Tuning a nanobody against PTS system transporter subunit IIA

The target is subunit IIA of a Lactobacillaceae phosphotransferase system (PTS), which bacteria use to import and phosphorylate sugars. The site spans two helical stretches and nearby loops. One side is polar and largely acidic, while the other mixes hydrophobic and basic side chains.

Target sequence: MFIKERTDLNEVNVTTDVHTDVAVPAEKHAALGTIATILSTNRPISADELRDNLIAREDESSTGFGNGVAIPHAKVNGLTEPFVGVVTFKQPVAWDSLDGQPVSIAIVLVMPDQNGADKLHLKMLSKLARKLMDDDFIKALKDAQHDGSQMTKVLDRVL

Starting nanobody sequence: EVQLVESGGGLVQPGGSLRLSCAASGFTLSKLDMSWVRQAPGKGLEWIGRITGYGRTNYNPSLESLVTISRDNSKNTLYLQMNSLRAEDTATYYCARHLANIDIDSPGGFGYWGQGTTVTVSS

Predicted structure:
């Protein structure tokens, strides 16, 4: 398998689904379950499948990027297009993050399962991860933590 | 300062074995996804495999029988064991730190790279 060249991100249609100040369980796996229930609502996807796939991914390594942000991600059957779900928490949750800080903002990437989704998945995650290195972007996320319309605007520049 | 320094390359005969090392400084390897990548002369980058933050390994299917990735957290060092080497395994070998713990076979997702160590498989 060869590492592939970058693909043009402007050809991607990604929607954003934002939920602020959500009460989630104080444990990472249980919190992912609540996230999966919220993000599967009104979509042709299984909450149980999304939960299980988010947890399976988290069990390989923590998606806690640092600075209070996690980037959980998974594929799921039933989608034709990817979406980004943002869930901010009423109380921070321990996530075994790379900097040891608990998480208050989960930026969740949910992808269609199969062909072509892998390339898009990697490009979106890589772009998001690079943006999370930018202190101004982190500040913008935290400033928007309680304001769903503001949060959507912050994410539009990345996605 | 974050640094990755590969070593252990050199000339080896076909059928031989070699262990490459990647010494990390300026950060702690534990909890991070790390990859090995190689580039044969005149060719593109080829992903060899990764070790995840919690210790799972995943390999390029075409190389799976030839390679093993391991990590020694007490020495802050990543290893690539290669066996049954062939002329086509001649390449510069790099270790790479993932930018975040994301599923990766793309250069856009690697945040830091070593300088590489060259392996030549020849009679």

Residues are numbered sequentially along each chain, not by an antibody scheme. All the effects described here come from evaluating the interfaces of computationally predicted structures, and none is measured.

In the starting design, the binder's CDR1 meets target S61, D96 and L98, and CDR2 lies along target residues D59 to S62. CDR3 reaches from target R57 and F65 across to the helix bearing L122, L125 and R130. This design is the first lead, and each trial makes one mutation in the current lead and is compared with it.

Trial 1 makes G108E in CDR3, which is predicted to strengthen binding. The glutamate keeps the backbone hydrogen bond that glycine makes to target R130, and binder I102 gains packing against target H73. A negative charge may suit the neighborhood of R130, although no salt bridge appears. G108E is carried forward.

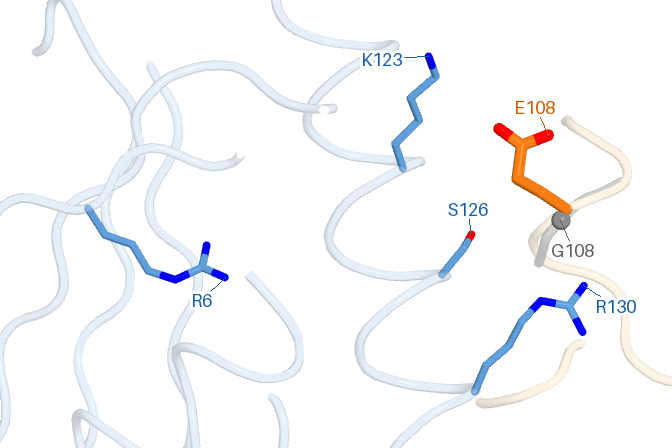
G108E, with the old residue in gray, the new side chain in orange, and target residues including K123, S126 and R130 in blue. Dashes in these pictures mark polar contacts in a single prediction; a bond that most other predictions lack is treated as absent in the text.

In trial 2, I102N in CDR3 is predicted to weaken binding greatly. The isoleucine rests against target I71, H73 and L125, a mostly nonpolar patch. With asparagine, no reliable bound structure emerges, so there are no new contacts to inspect. A polar amide probably gains too little in these surroundings to repay the cost of shedding its water.

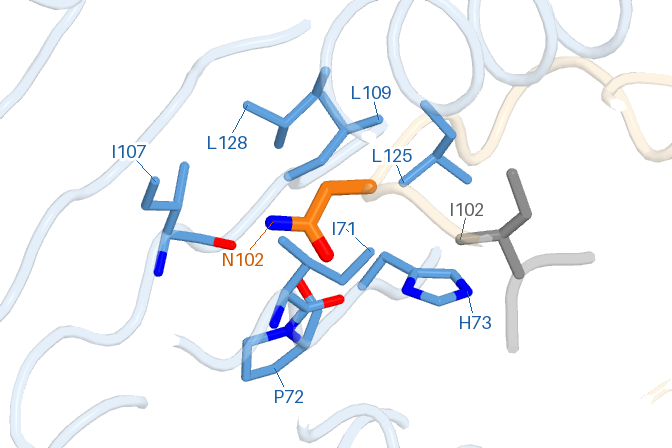
I102N laid onto the lead's pose, near target I71, H73 and L125.

Trial 3 tests the neighboring N101P, and the variant is predicted to bind worse. Asparagine lies against target S61 and hydrogen-bonds to the backbone of S62, while its own backbone bonds to R57. Proline keeps the R57 bond and adds one to target H73, but gives up both serine contacts, and binder A100 leaves target F65. The rigid ring seems a poor substitute for the amide.

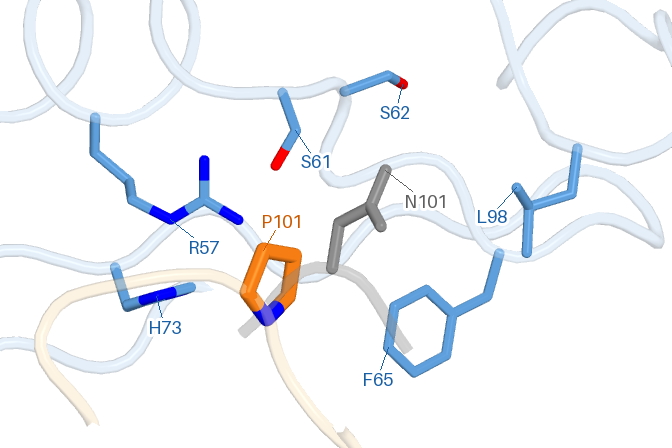
N101P among target R57, S61, S62, F65 and H73.

The mutation in trial 4, R56Y in CDR2, is predicted to be beneficial. Arginine only grazes target E60 despite their opposite charges, whereas tyrosine packs against it. A flat ring resting on the glutamate is apparently worth more than a flexible, charged side chain that hardly engages it. This variant becomes the current lead.

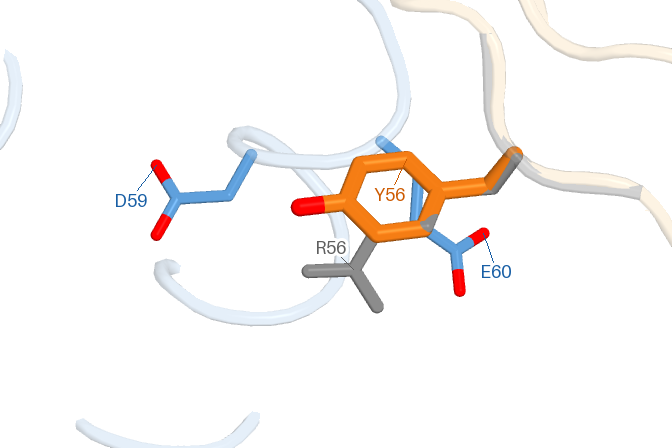
R56Y beside target D59 and E60.

Trial 5 introduces Y54R in CDR2, which is predicted to diminish binding. Tyrosine covers target D59, E60, S61 and S62 and hydrogen-bonds to D96. Arginine retains the packing and backbone-to-backbone bond with E60 and bonds to the D59 backbone, but loses the rest. Binder K31 also loses its salt bridge to D96. Even on this acidic surface, broad coverage appears to matter more than a positive charge.

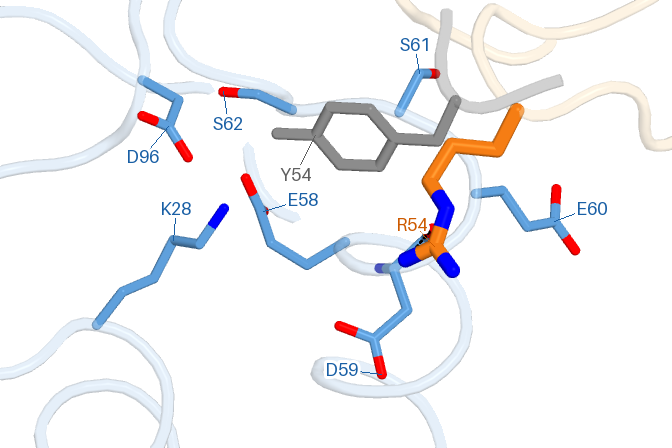
Y54R with target D59, E60, S61, S62 and D96.

With G109L in CDR3, the variant in trial 6 is predicted to bind worse. Glycine scarcely reaches target S126, and leucine packs against it, while binder K31 loses its packing on target D96. These contacts do not clearly explain the result. One possibility is that the loop needs the backbone freedom of glycine.

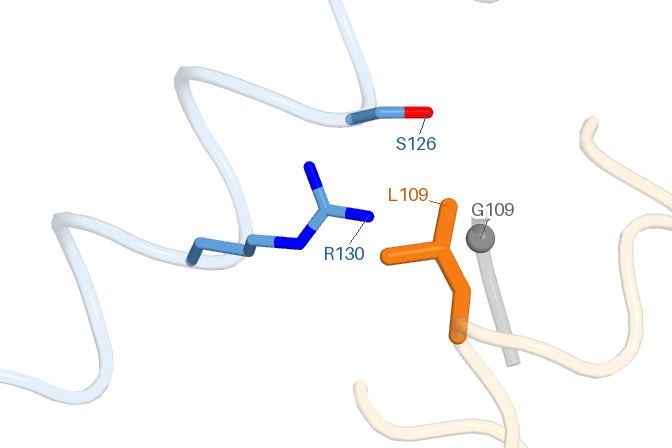
G109L near target S126 and R130.

In trial 7, Y54H is predicted to be strongly deleterious. Histidine preserves much of the tyrosine's footprint, including packing on target D59, E60 and S61, but misses S62 and the hydrogen bond to D96. Several new CDR3 contacts do not compensate. Arginine loses the same two interactions, which suggests that the reach and hydroxyl of tyrosine matter beyond simply having a ring.

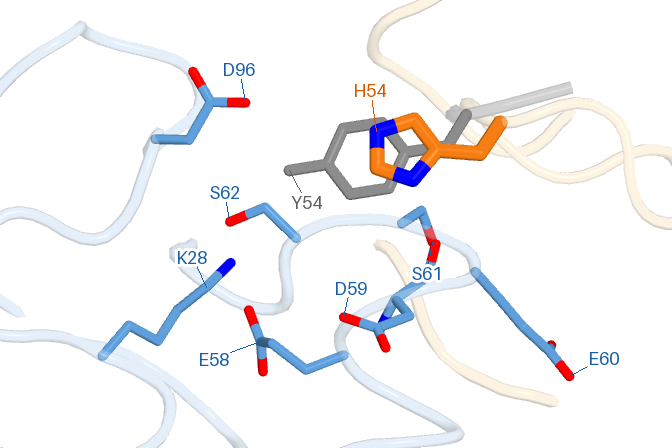
Y54H alongside target residues D59 to S62 and D96.

Trial 8 lengthens an acidic CDR1 side chain with D33E, and this is predicted to weaken binding. Glutamate keeps aspartate's salt bridge to target R57 and hydrogen bond to S61, and adds packing on S61. Binder R50 even gains a salt bridge to target E60. The contacts therefore do not account for the decline, though the extra methylene may fit only with some strain.

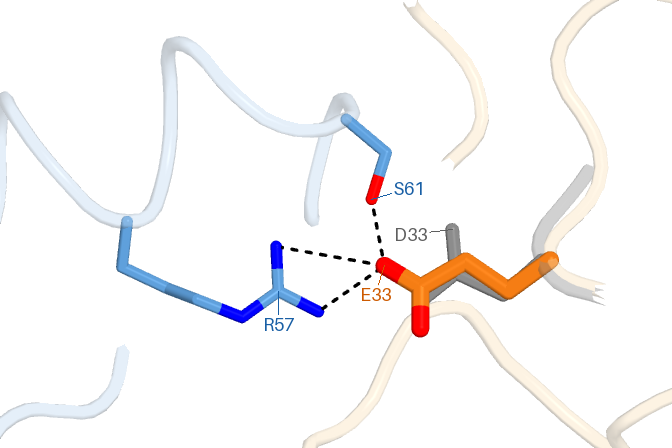
D33E with target R57 and S61.

I102W, in trial 9, is predicted to diminish binding sharply. Where isoleucine fits among target I71, H73 and L125, tryptophan leaves the nanobody without a dependable placement. The indole is probably too bulky. Taken with I102N, this suggests that the patch selects for size and shape as well as nonpolar character.

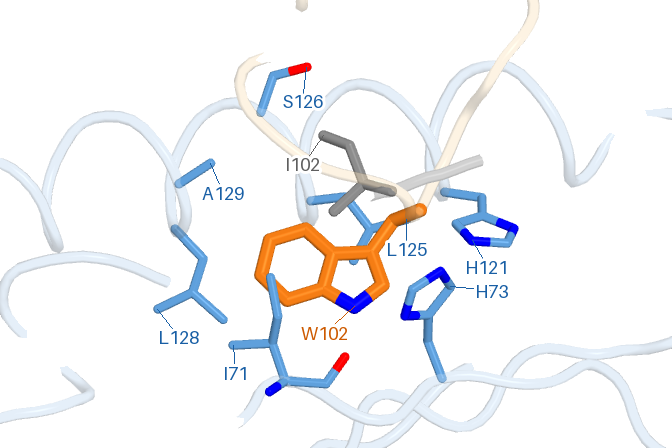
I102W laid onto the lead's pose, near target I71, H73, L125 and L128.

Trial 10 makes I104F in CDR3, a change predicted to boost binding. Isoleucine contacts only target L122, while phenylalanine spreads over L122, L125 and S126. Binder L99 also comes to rest on S126. Residues three or four apart share a face of a helix, and that face seems to have room for a broad ring. I104F joins G108E and R56Y in the current lead.

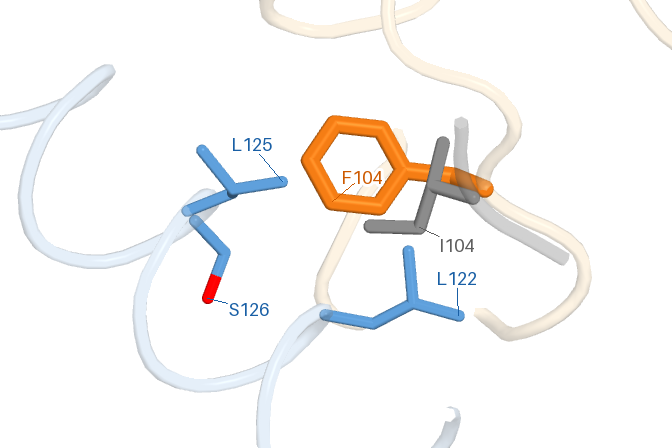
I104F against target L122, L125 and S126.

Trial 11 repeats Y54R on this updated lead, where it is predicted to weaken binding severely. Of the tyrosine's contacts, arginine holds only the packing and backbone bond with target E60. Binder D105 gains a salt bridge to target K119, but binder F104 and L99 lose target L122 and S126, respectively. The narrower footprint and disturbed helix packing may both contribute.

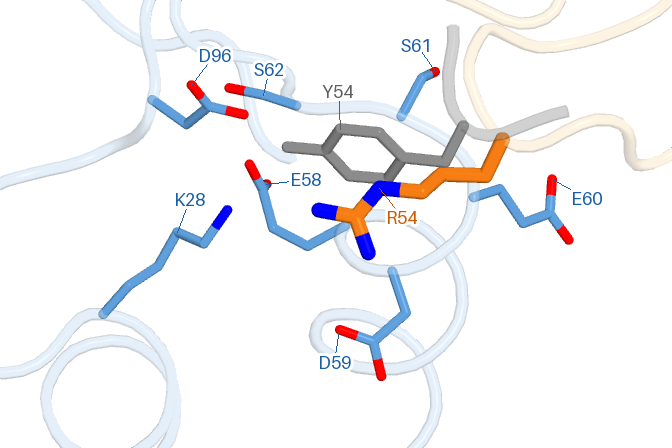
Y54R near target E58, D59, E60, S61, S62 and D96.

In trial 12, F110D in CDR3 is predicted to be highly deleterious. In the current lead, phenylalanine only brushes target R130, yet the aspartate variant yields no trustworthy complex. Direct contact cannot explain so large an effect. The ring may instead support the shape of CDR3 from within the nanobody, a role that a small charged residue would fill poorly.

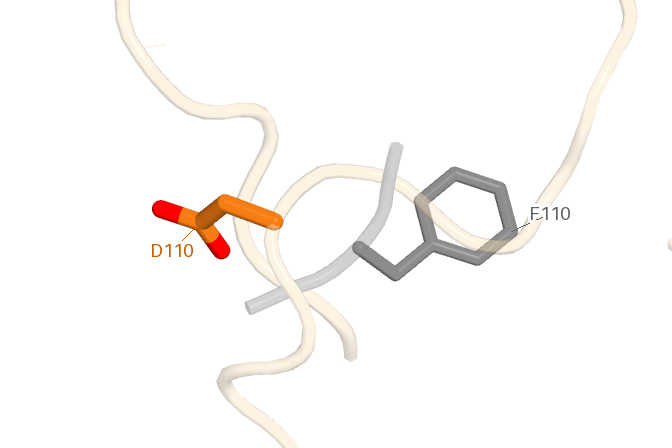
F110D, with no target residue close enough to be drawn.

Trial 13 tests D103S, also in CDR3, and the variant is predicted to bind far worse. Aspartate makes only glancing contact with target L122, as serine does with R57 and E60. The nanobody shifts on the target, however: binder E108 picks up target L122 and S126, while binder F104 loses S126. Aspartate may help set the orientation of the loop despite making little contact itself.

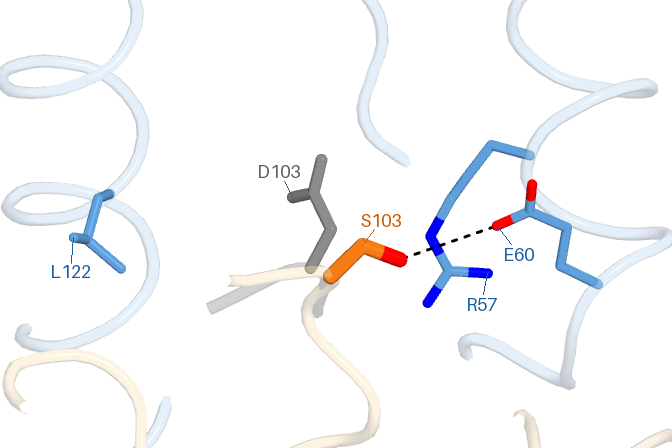
D103S with target R57, E60 and L122.

T52K, the CDR2 mutation of trial 14, is predicted to strengthen binding. Both residues pack against target E60, but lysine exchanges threonine's hydrogen bond to the E60 backbone for a salt bridge to its side chain. It also brings a positive charge close to target R57, and binder D33 loses its salt bridge to that arginine. The new pairing seems to outweigh both costs, and T52K enters the current lead.

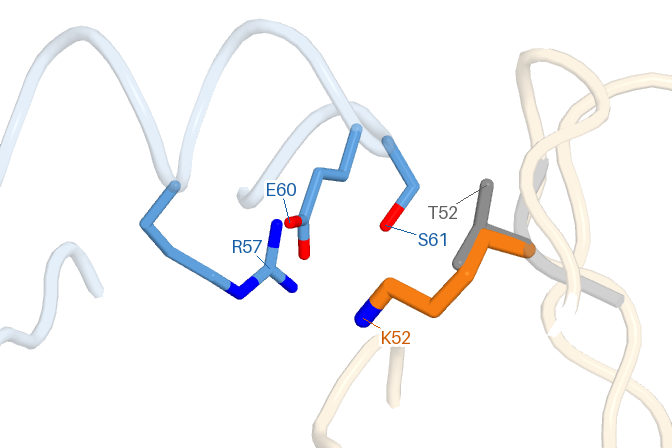
T52K beside target R57, E60 and S61.

Trial 15 makes D33S, which is predicted to diminish binding greatly. Aspartate still hydrogen-bonds to target S61 in this lead, whereas serine makes no lasting contact with the target. Binder Y54 also loses target S62, amid other packing changes. With glutamate disfavored as well, this position appears to need both the carboxylate and the particular length of aspartate.

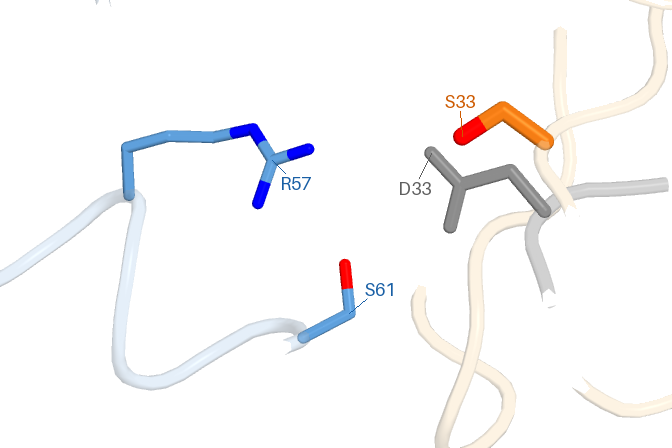
D33S near target R57 and S61.

N101P returns in trial 16 and is predicted to be strongly deleterious. Proline keeps the backbone bond to target R57 and now lies against S62 and T63, but again lacks asparagine's packing on S61 and hydrogen bond to the S62 backbone. Proline cannot donate a hydrogen bond, and the recurrence of these losses in two backgrounds makes them a plausible cause.

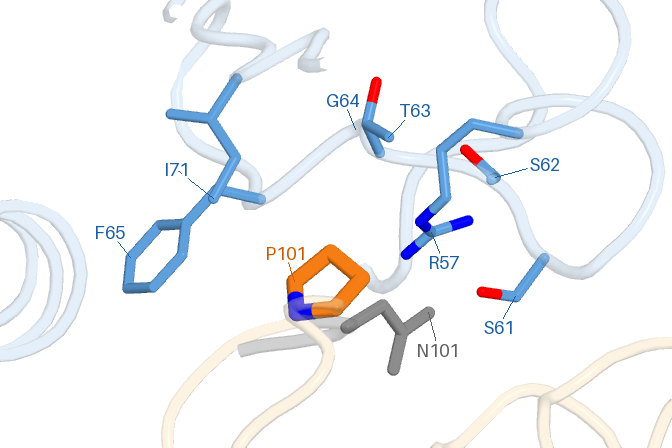
N101P with target R57, S61, S62, T63 and F65.

In trial 17, K52G is predicted to weaken binding substantially. Removing the lysine side chain removes its packing and salt bridge with target E60, leaving only faint contact with E60 and S61. Binder D33 recovers its salt bridge to target R57, and binder R50 pairs with E60 while drawing close to the like-charged R57. These adjustments apparently cannot replace a side chain that engages E60 from position 52.

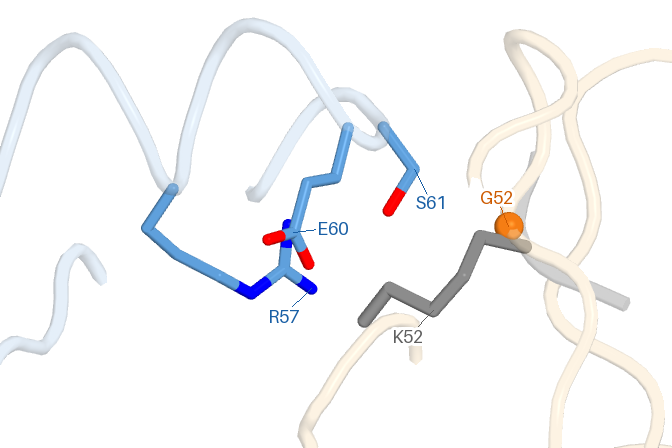
K52G among target R57, E60 and S61.

Trial 18 places Y54R in the lead that carries K52, and the variant is predicted to bind worse. Arginine holds target E60 and bonds to the D59 backbone, but loses the tyrosine's contacts with S61, S62 and D96. Binder D33 and D103 both gain salt bridges to target R57 without making up the difference. The preference for tyrosine thus holds in three backgrounds, although its size varies.

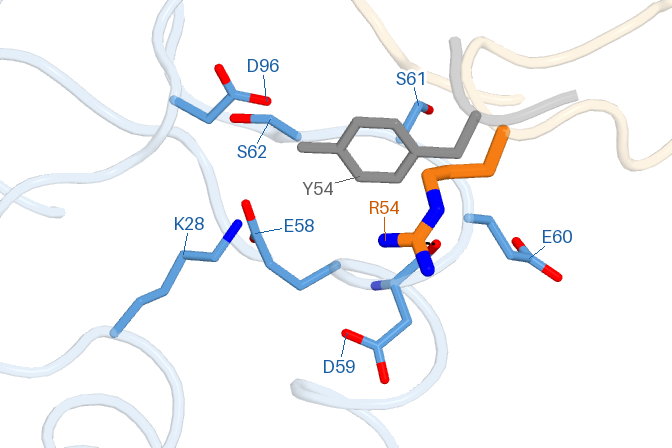
Y54R beside target K28, D59, E60, S61, S62 and D96.

The best design overall is the lead from trial 14, which combines T52K, R56Y, I104F and G108E. It is predicted to bind far better than the starting nanobody, and its interface is modelled with confidence.

Final nanobody sequence: EVQLVESGGGLVQPGGSLRLSCAASGFTLSKLDMSWVRQAPGKGLEWIGRIKGYGYTNYNPSLESLVTISRDNSKNTLYLQMNSLRAEDTATYYCARHLANIDFDSPEGFGYWGQGTTVTVSS

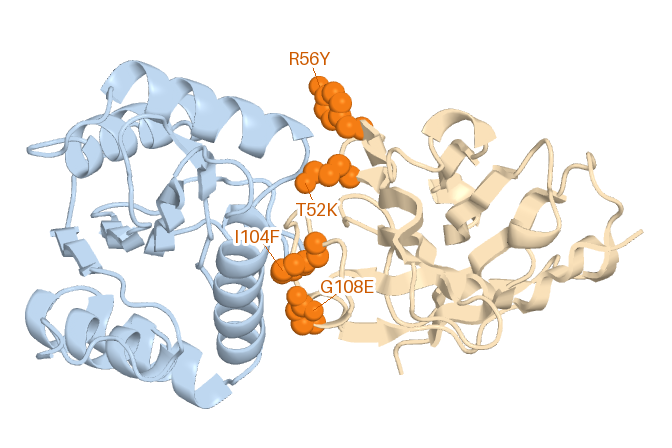
The whole final complex, with the target in pale blue, the binder in pale orange and the side chains of T52K, R56Y, I104F and G108E as orange spheres.

On the polar side of this target, the predictions favor a binder that surrounds E60 and hydrogen-bonds to the adjoining loop. Lysine at binder position 52 supplies a salt bridge to E60, tyrosine at 56 adds packing, and tyrosine at 54 spans target D59 to S62 while reaching D96. Aspartate at 33 and asparagine at 101 provide the hydrogen bonds to target S61 and S62.

On the other side, they favor hydrophobic residues matched to the available space: isoleucine at binder position 102 against target I71, H73 and L125, and phenylalanine at 104 across L122, L125 and S126. Glutamate is preferred to glycine at 108, near target R130. Binder D103, G109 and F110 are best retained despite their sparse contacts, possibly because they shape CDR3.

The predictions argue against arginine or histidine at 54, a polar or oversized residue at 102, proline at 101, glycine at 52, and a longer or shorter side chain at 33. An added contact or a complementary charge is no guarantee of better predicted binding here, so each is best weighed against what the rest of the interface gives up.